User: One residue stands out on this target, a CI-like, phage-associated repressor from Streptococcus (perhaps only one domain of it): a lysine in the short loop between two helices, with an aspartate close by in the same loop. A nanobody is modelled against that patch. Here are the sequences, numbered straight along each chain.
Target: MPIENKDIFSKNLKYYMDKKGVDRNQLCSDLDLKYTTVRDWIKGITYPRIGKIELLANYFGINKSDLIEEKSTIPSATPKTVSNDVLRLDRDLPQKLDTVRKYASR
Starting nanobody: QVQLVESGGGLVQAGGSLRLSCAASGSIDSNYMMGWYRQAPGKQRELVAAINSRGKAYYADSVKGRFTLSRDNAKNTVYLQMNSLKPEDTAVYYCNVDDDDEYWGQGTQVTVSS

A model of the two together, with the target as the first chain:
Amino acid sequence: MPIENKDIFSKNLKYYMDKKGVDRNQLCSDLDLKYTTVRDWIKGITYPRIGKIELLANYFGINKSDLIEEKSTIPSATPKTVSNDVLRLDRDLPQKLDTVRKYASR
Amino acid sequence: QVQLVESGGGLVQAGGSLRLSCAASGSIDSNYMMGWYRQAPGKQRELVAAINSRGKAYYADSVKGRFTLSRDNAKNTVYLQMNSLKPEDTAVYYCNVDDDDEYWGQGTQVTVSS
């Protein structure tokens, strides 16, 4: 079964969102993305334009190839930094995070 | 339709400074990323800096500490202050507005001589 570019991006996006601990709502807030745009990326319905790929790669601290190429066990997906600025996207506010996690399940 | 007007490029010696500006006009939504990308000959376009509608800026590692992006929402304008310029900063710099659609400027050449 051939894997489409949209499916590859969807799997990679979900992986890095989970790894960074950000849900759909936080991604939208940080990068001024529409909820439906991110939803469609996650569902594998649409594919982002190059500017959004670059922006997302910067946001996750990874290379754009980590988002657009089919994953293997190649270490290029290793985060280049764990900077305080990137990791401090308010995930350490338990009450707020609990609310966001409930909302983001849809 | 969104229109982007870039200015501020040019030729500068290494260690120098330039300030780029980009004004957006036309029909755009209220919450959008604005920023700058660059493309050197034979290379892919890459993010330089982007700033969200609330003023949080994101920078490529190669420009952190040297470049500062700021935004005037009342004028729909972004400013990129580029300090400590290096020859590797030589590229065409493109203004970007990133809503549901991506809008690009025509590009402005920045050349840093050694």
How does the starting nanobody meet that lysine?

Model: The lysine is K34, and binder residues D29 in CDR1 and D100 in CDR3 both reach it. Around it, binder M33 packs on target L31, D32 and L55, Y58 covers L31 and Y59, and CDR3 acids face target R49 and K52. All of this, poses and rankings alike, comes from a structure prediction model; no experiment has checked it.

User: Take N31G + N52S + Y58F. In the parent, N31 in CDR1 only grazes target D32. In CDR2, the N52 side chain H-bonds to the backbone of D30, and Y58 does the same while packing on L31 and Y59. Should this variant be considered a predicted downgrade?

Model: Yes, a large predicted downgrade, so the parent stays. The model finds no reliable placement for the three new residues. Y58F removes a hydroxyl, and with it the means for that side chain's H-bond, which may contribute, but the edits came together and can't be separated.

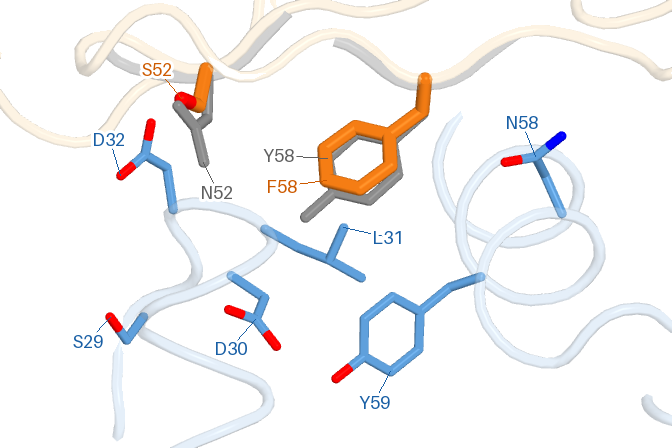
Y58F and N52S laid onto the earlier design's pose, near target D30, L31 and Y59, with the old side chains gray, the new ones orange and the target's residues blue. The close-ups each come from a single predicted structure, whose polar contacts are dashed; the description keeps to bonds found in a majority of the models.

User: Next, A57T + D99G. A57 in CDR2 has no steady target contact, while D99 in CDR3 H-bonds to K52 through its backbone. Is this variant predicted to gain or lose affinity?

Model: It is predicted to lose affinity, by a wide margin, and the parent is kept. Neither new residue gets a dependable position. Glycine still has a backbone that could make the old H-bond, so the contacts don't explain the drop.

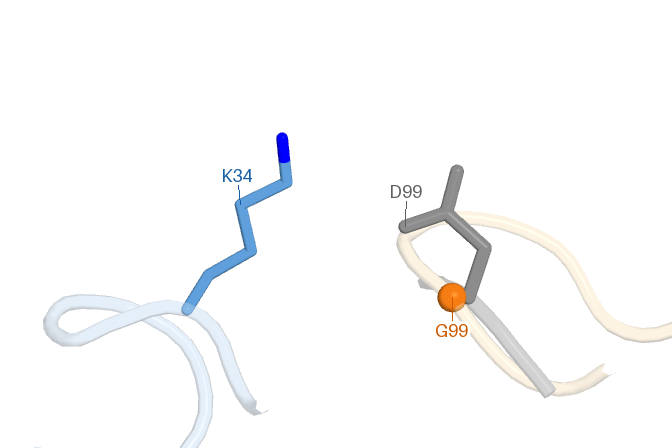
D99G laid onto the earlier design's pose, with target K34.

User: D98V is a single edit in CDR3. D98 packs on target K52 and forms a salt bridge with it. Would valine strengthen the predicted grip?

Model: No, predicted binding stays roughly where it was, and the parent is unchanged. V98 still packs on K52 but has no charge for a salt bridge. The inference is that this salt bridge adds little overall.

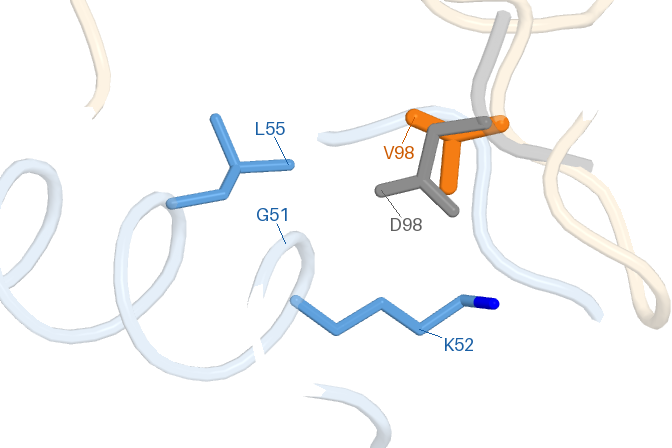
D98V beside target G51, K52 and L55.

User: K56I is another single edit, in CDR2. K56 shows no steady target contact in the parent. Is the variant expected to be a stronger or weaker binder?

Model: Much weaker, by prediction, so K56 remains. The model can't place I56 with confidence. The edit swaps a positive charge for a greasy side chain, but with no contact listed for K56, the cause stays open.

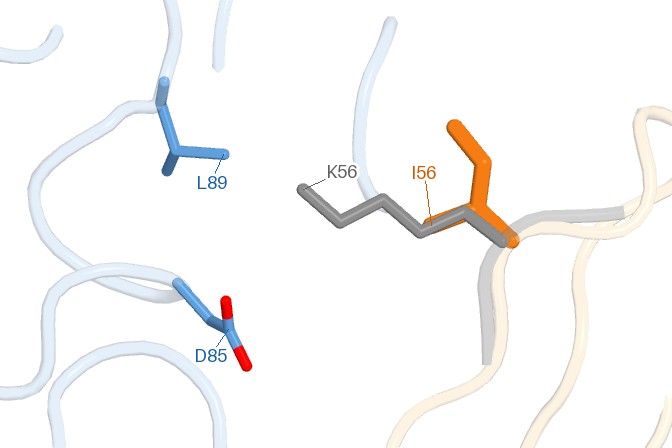
K56I laid onto the earlier design's pose, with target D85 and L89.

User: Now D29I + A50S + E102G. D29 in CDR1 forms a salt bridge with K34, and A50 in CDR2 lightly brushes L55. E102 in CDR3 packs on R49, and its side chain H-bonds to the backbone of G51 and K52. Is this an upgrade or a downgrade in the predictions?

Model: A steep predicted downgrade; the parent holds. No trustworthy pose emerges for the new residues. Isoleucine and glycine can't supply the carboxylates of D29 and E102, a plausible cause, though the trio can't be untangled.

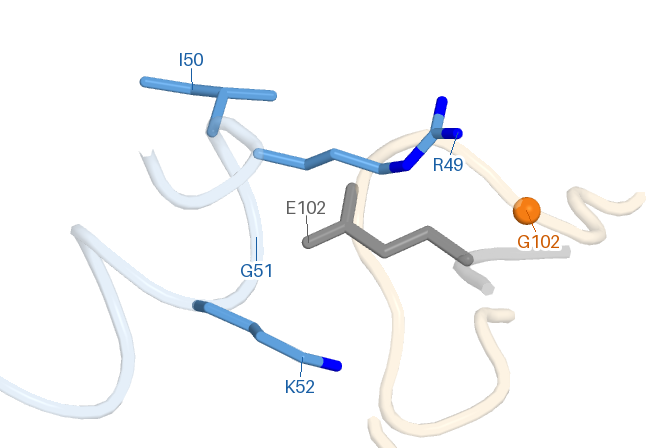
E102G laid onto the earlier design's pose, with target R49, I50, G51 and K52.

User: Y59E changes one CDR2 residue. Y59's listed contact is a backbone H-bond to target N58. Is affinity predicted to rise or fall?

Model: To fall, and heavily, so Y59 stays. E59 has no settled pose. Since the listed contact belongs to the backbone, it doesn't account for the loss; the edit does trade an aromatic ring for a negative charge, which may matter.

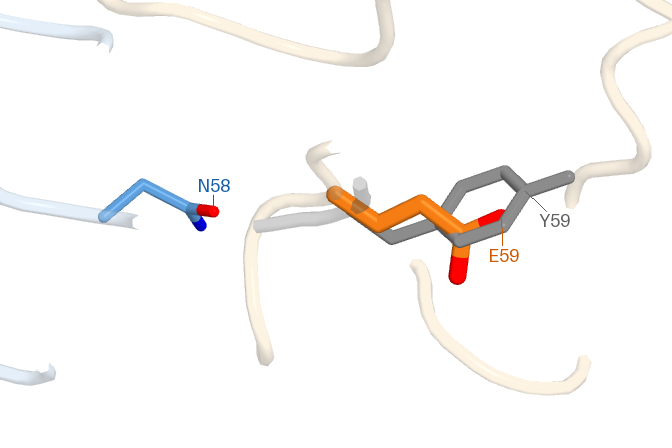
Y59E laid onto the earlier design's pose, with target N58.

User: What about N31S + D99R + D100F? N31 just grazes D32, D99 offers its backbone H-bond to K52, and D100 packs on K34. Would this strengthen the predicted grip?

Model: No, the predicted grip weakens greatly, and the parent carries on. None of the three new residues is placed with confidence. D100F takes a negative charge away from K34, which could hurt, but no single edit can be blamed here.

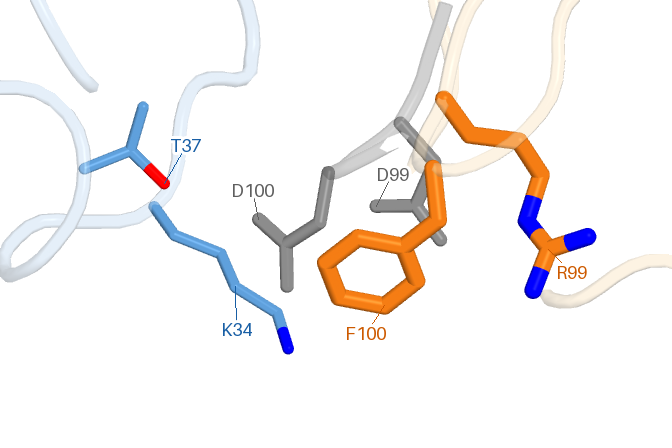
D100F and D99R near target K34 and T37.

User: Y58P + D98P + D99S spans CDR2 and CDR3. Y58 H-bonds to the backbone of D30 and packs on L31 and Y59; D98 has its packing and salt bridge with K52; D99 has its backbone H-bond to K52. Stronger or weaker, by prediction?

Model: Far weaker, so the parent is retained. The model reaches no firm pose. Proline has neither the aromatic ring nor the hydroxyl of Y58, a likely part of the problem, though two CDR3 edits came with it.

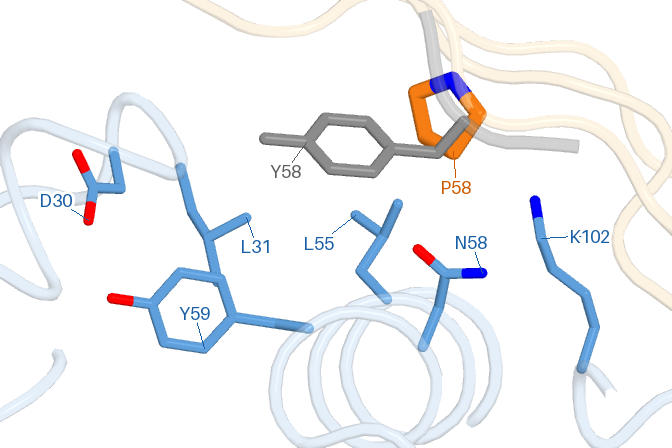
Y58P near target D30, L31, L55 and Y59.

User: D99R now comes alone. The parent's D99 contacts K52 only through its backbone. Should the variant be considered a predicted downgrade?

Model: No, a predicted upgrade, and D99R joins the parent. The R99 side chain H-bonds to the backbone of target D32. A plausible reason is that a long, positively charged side chain suits the neighborhood of acidic D32 better than a short acid does.

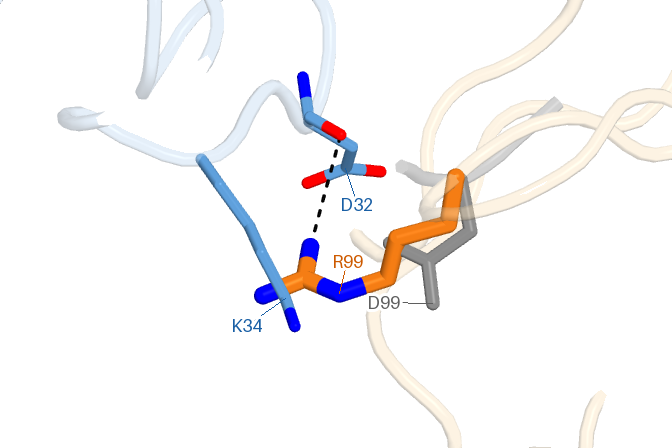
D99R with target D32 and K34.

User: On that new parent, consider S53M + D98E + R99K. S53 in CDR2 H-bonds to D32 with both backbone and side chain, D98 pairs with K52, and R99 H-bonds to the backbone of D32. Is affinity predicted to rise or fall?

Model: To fall sharply; the parent with R99 stands. The new residues have no dependable pose. Methionine can't replace the serine side chain's H-bond, which may contribute, but the three effects are mixed.

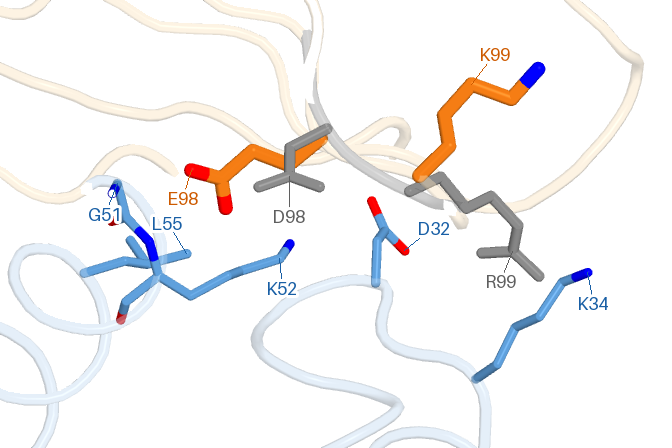
D98E and R99K laid onto the earlier design's pose, with target D32, K34 and K52.

User: S53K + D98S + D101E touches the same loops. S53 and D98 have the contacts just described, and D101 in CDR3 forms a salt bridge with R49. Would this strengthen predicted binding?

Model: Yes, it is predicted to strengthen binding, and all three edits are carried forward. K53 keeps the backbone H-bond to D32 and packs on it, S98 H-bonds to K52, and E101 keeps the salt bridge with R49. D100 also gains an H-bond to T37, while R54 loses a salt bridge with D32. Lysine's charge suits D32, but credit can't be divided among the three.

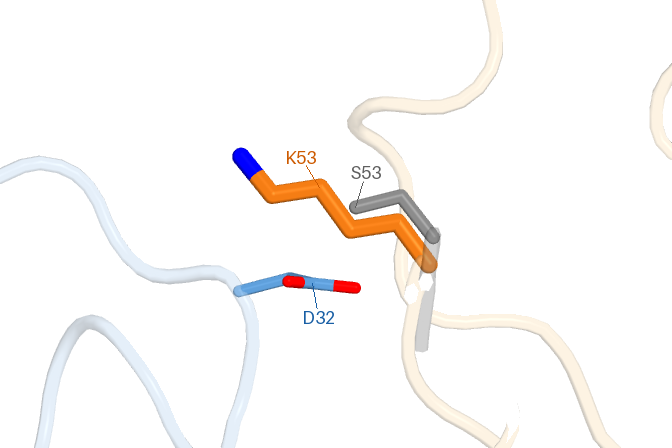
S53K beside target D32.

User: From there, N52L + Y58N + E101W. N52 and Y58 both H-bond to the backbone of D30, Y58 also packs on L31 and Y59, and E101 pairs with R49. Is this variant predicted to be stronger or weaker?

Model: Much weaker, so the parent remains as it was. No confident placement appears for the new side chains. Leucine can't make N52's side-chain H-bond, and tryptophan has no charge for R49; either could matter, and the test doesn't say which.

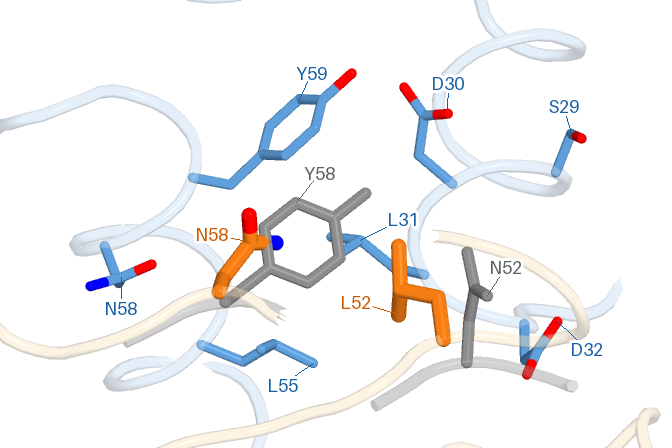
Y58N and N52L laid onto the earlier design's pose, with target D30, L31, D32 and Y59.

User: R99T is a single edit. In the current parent, R99 packs on K34. Upgrade or downgrade, by prediction?

Model: A severe predicted downgrade, and R99 is kept. T99 gets no reliable pose. Threonine is shorter and uncharged, so the likely loss is the arginine's reach and charge.

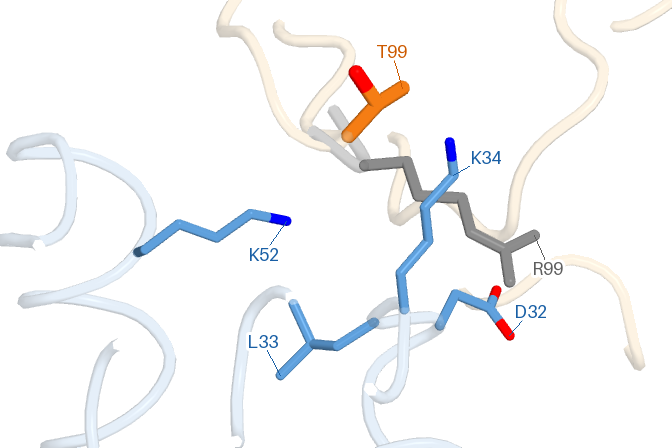
R99T laid onto the earlier design's pose, with target D32, L33, K34 and K52.

User: Then Y32N + Y58H + E102P. Y32 in CDR1 only skims D32, Y58 has its H-bond to D30 and its packing on L31 and Y59, and E102 packs on R49 and H-bonds to the backbone of G51. Is affinity predicted to be gained or lost?

Model: Lost, by a large predicted margin; the parent is untouched. The model doesn't settle on a pose. Proline lacks the carboxylate of E102, one possible cause among three edits.

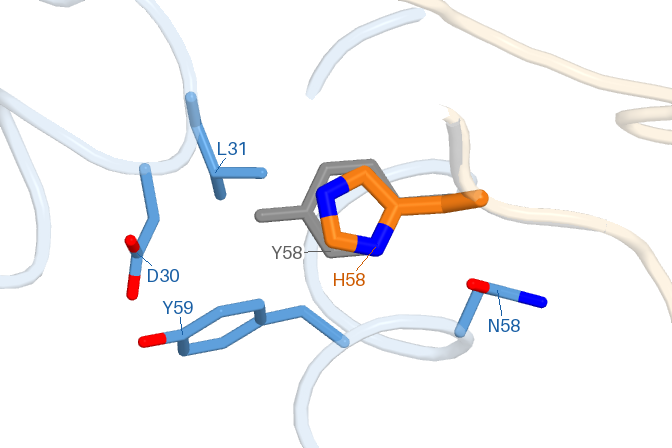
Y58H laid onto the earlier design's pose, with target D30, L31, N58 and Y59.

User: N52T + S98G is next. N52 H-bonds to the backbone of D30, and the S98 side chain H-bonds to K52. Would the pair strengthen the predicted grip?

Model: Yes, a stronger predicted grip, and both edits enter the parent. T52 packs on D32 instead, and G98 H-bonds to K52 through its backbone. Elsewhere, D29 regains its salt bridge with K34, L47 adds a backbone H-bond to E54, and R99 packs on D32, while K53 no longer does. Glycine needs no side chain for its contact, but the pair shares the credit.

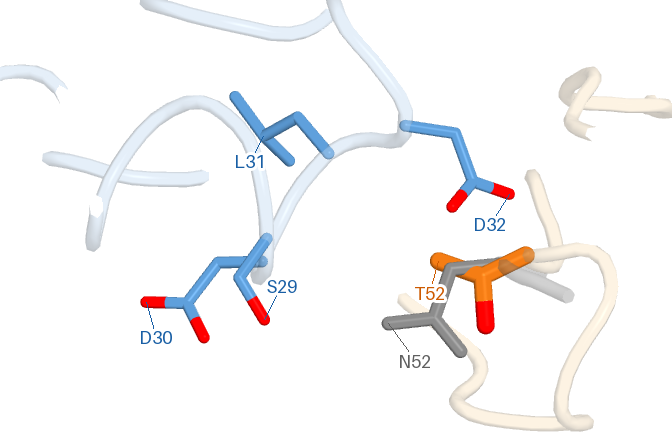
N52T near target S29, D30, L31 and D32.

User: And T52N + D100Y? T52 packs on D32; D100 packs on K34 and T37, with a salt bridge to K34 and an H-bond to T37. Stronger or weaker, by prediction?

Model: Far weaker, so the parent stands. Neither new residue is confidently placed. N52 was tolerated in earlier parents, so suspicion leans toward D100Y, which removes the charge facing K34, but the pair leaves doubt.

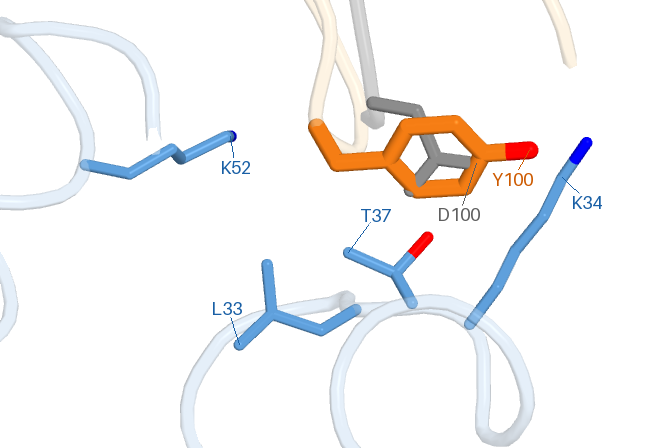
D100Y laid onto the earlier design's pose, with target L33, K34, T37 and K52.

User: Which design is best overall, then?

Model: The parent that entered that last comparison. Relative to the start it carries N52T + S53K + D98G + D99R + D101E, and it is predicted to be far better.
Final nanobody: QVQLVESGGGLVQAGGSLRLSCAASGSIDSNYMMGWYRQAPGKQRELVAAITKRGKAYYADSVKGRFTLSRDNAKNTVYLQMNSLKPEDTAVYYCNVGRDEEYWGQGTQVTVSS

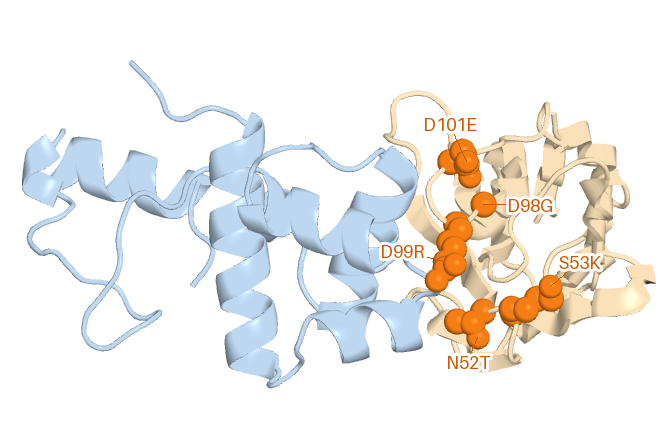
The whole final complex, with the target pale blue, the binder pale orange and the side chains that differ from the start as orange spheres.

User: So what does this target want from a binder?

Model: The predictions favor charges matched to the loop around K34. Position 99 wants arginine, the clearest lesson: D99R helps alone and R99T hurts alone. Position 100 seems to want aspartate, facing K34 and T37, and D29 adds a second acid for K34; their replacements fail only in company, so some doubt remains. The same caution covers E102, whose side chain reaches the backbone of G51 and K52.

In CDR2, Y58 looks like an aromatic with a hydroxyl worth keeping, since phenylalanine, proline, asparagine and histidine all sit in failed variants, though never alone. Y59E and K56I each fail alone, so both parent residues are best kept; in the final model K56 forms a salt bridge with D30. Lysine at 53 and threonine at 52 are favored near D32, but only as parts of winning groups.

Position 98 is more forgiving: valine holds level, and serine and glycine appear in improved designs. At 101, glutamate is acceptable opposite R49. What to avoid is losing the arginine at 99, putting an acid at 59 or a greasy residue at 56, and, more tentatively, stripping the acids that face K34 or the aromatic ring over L31.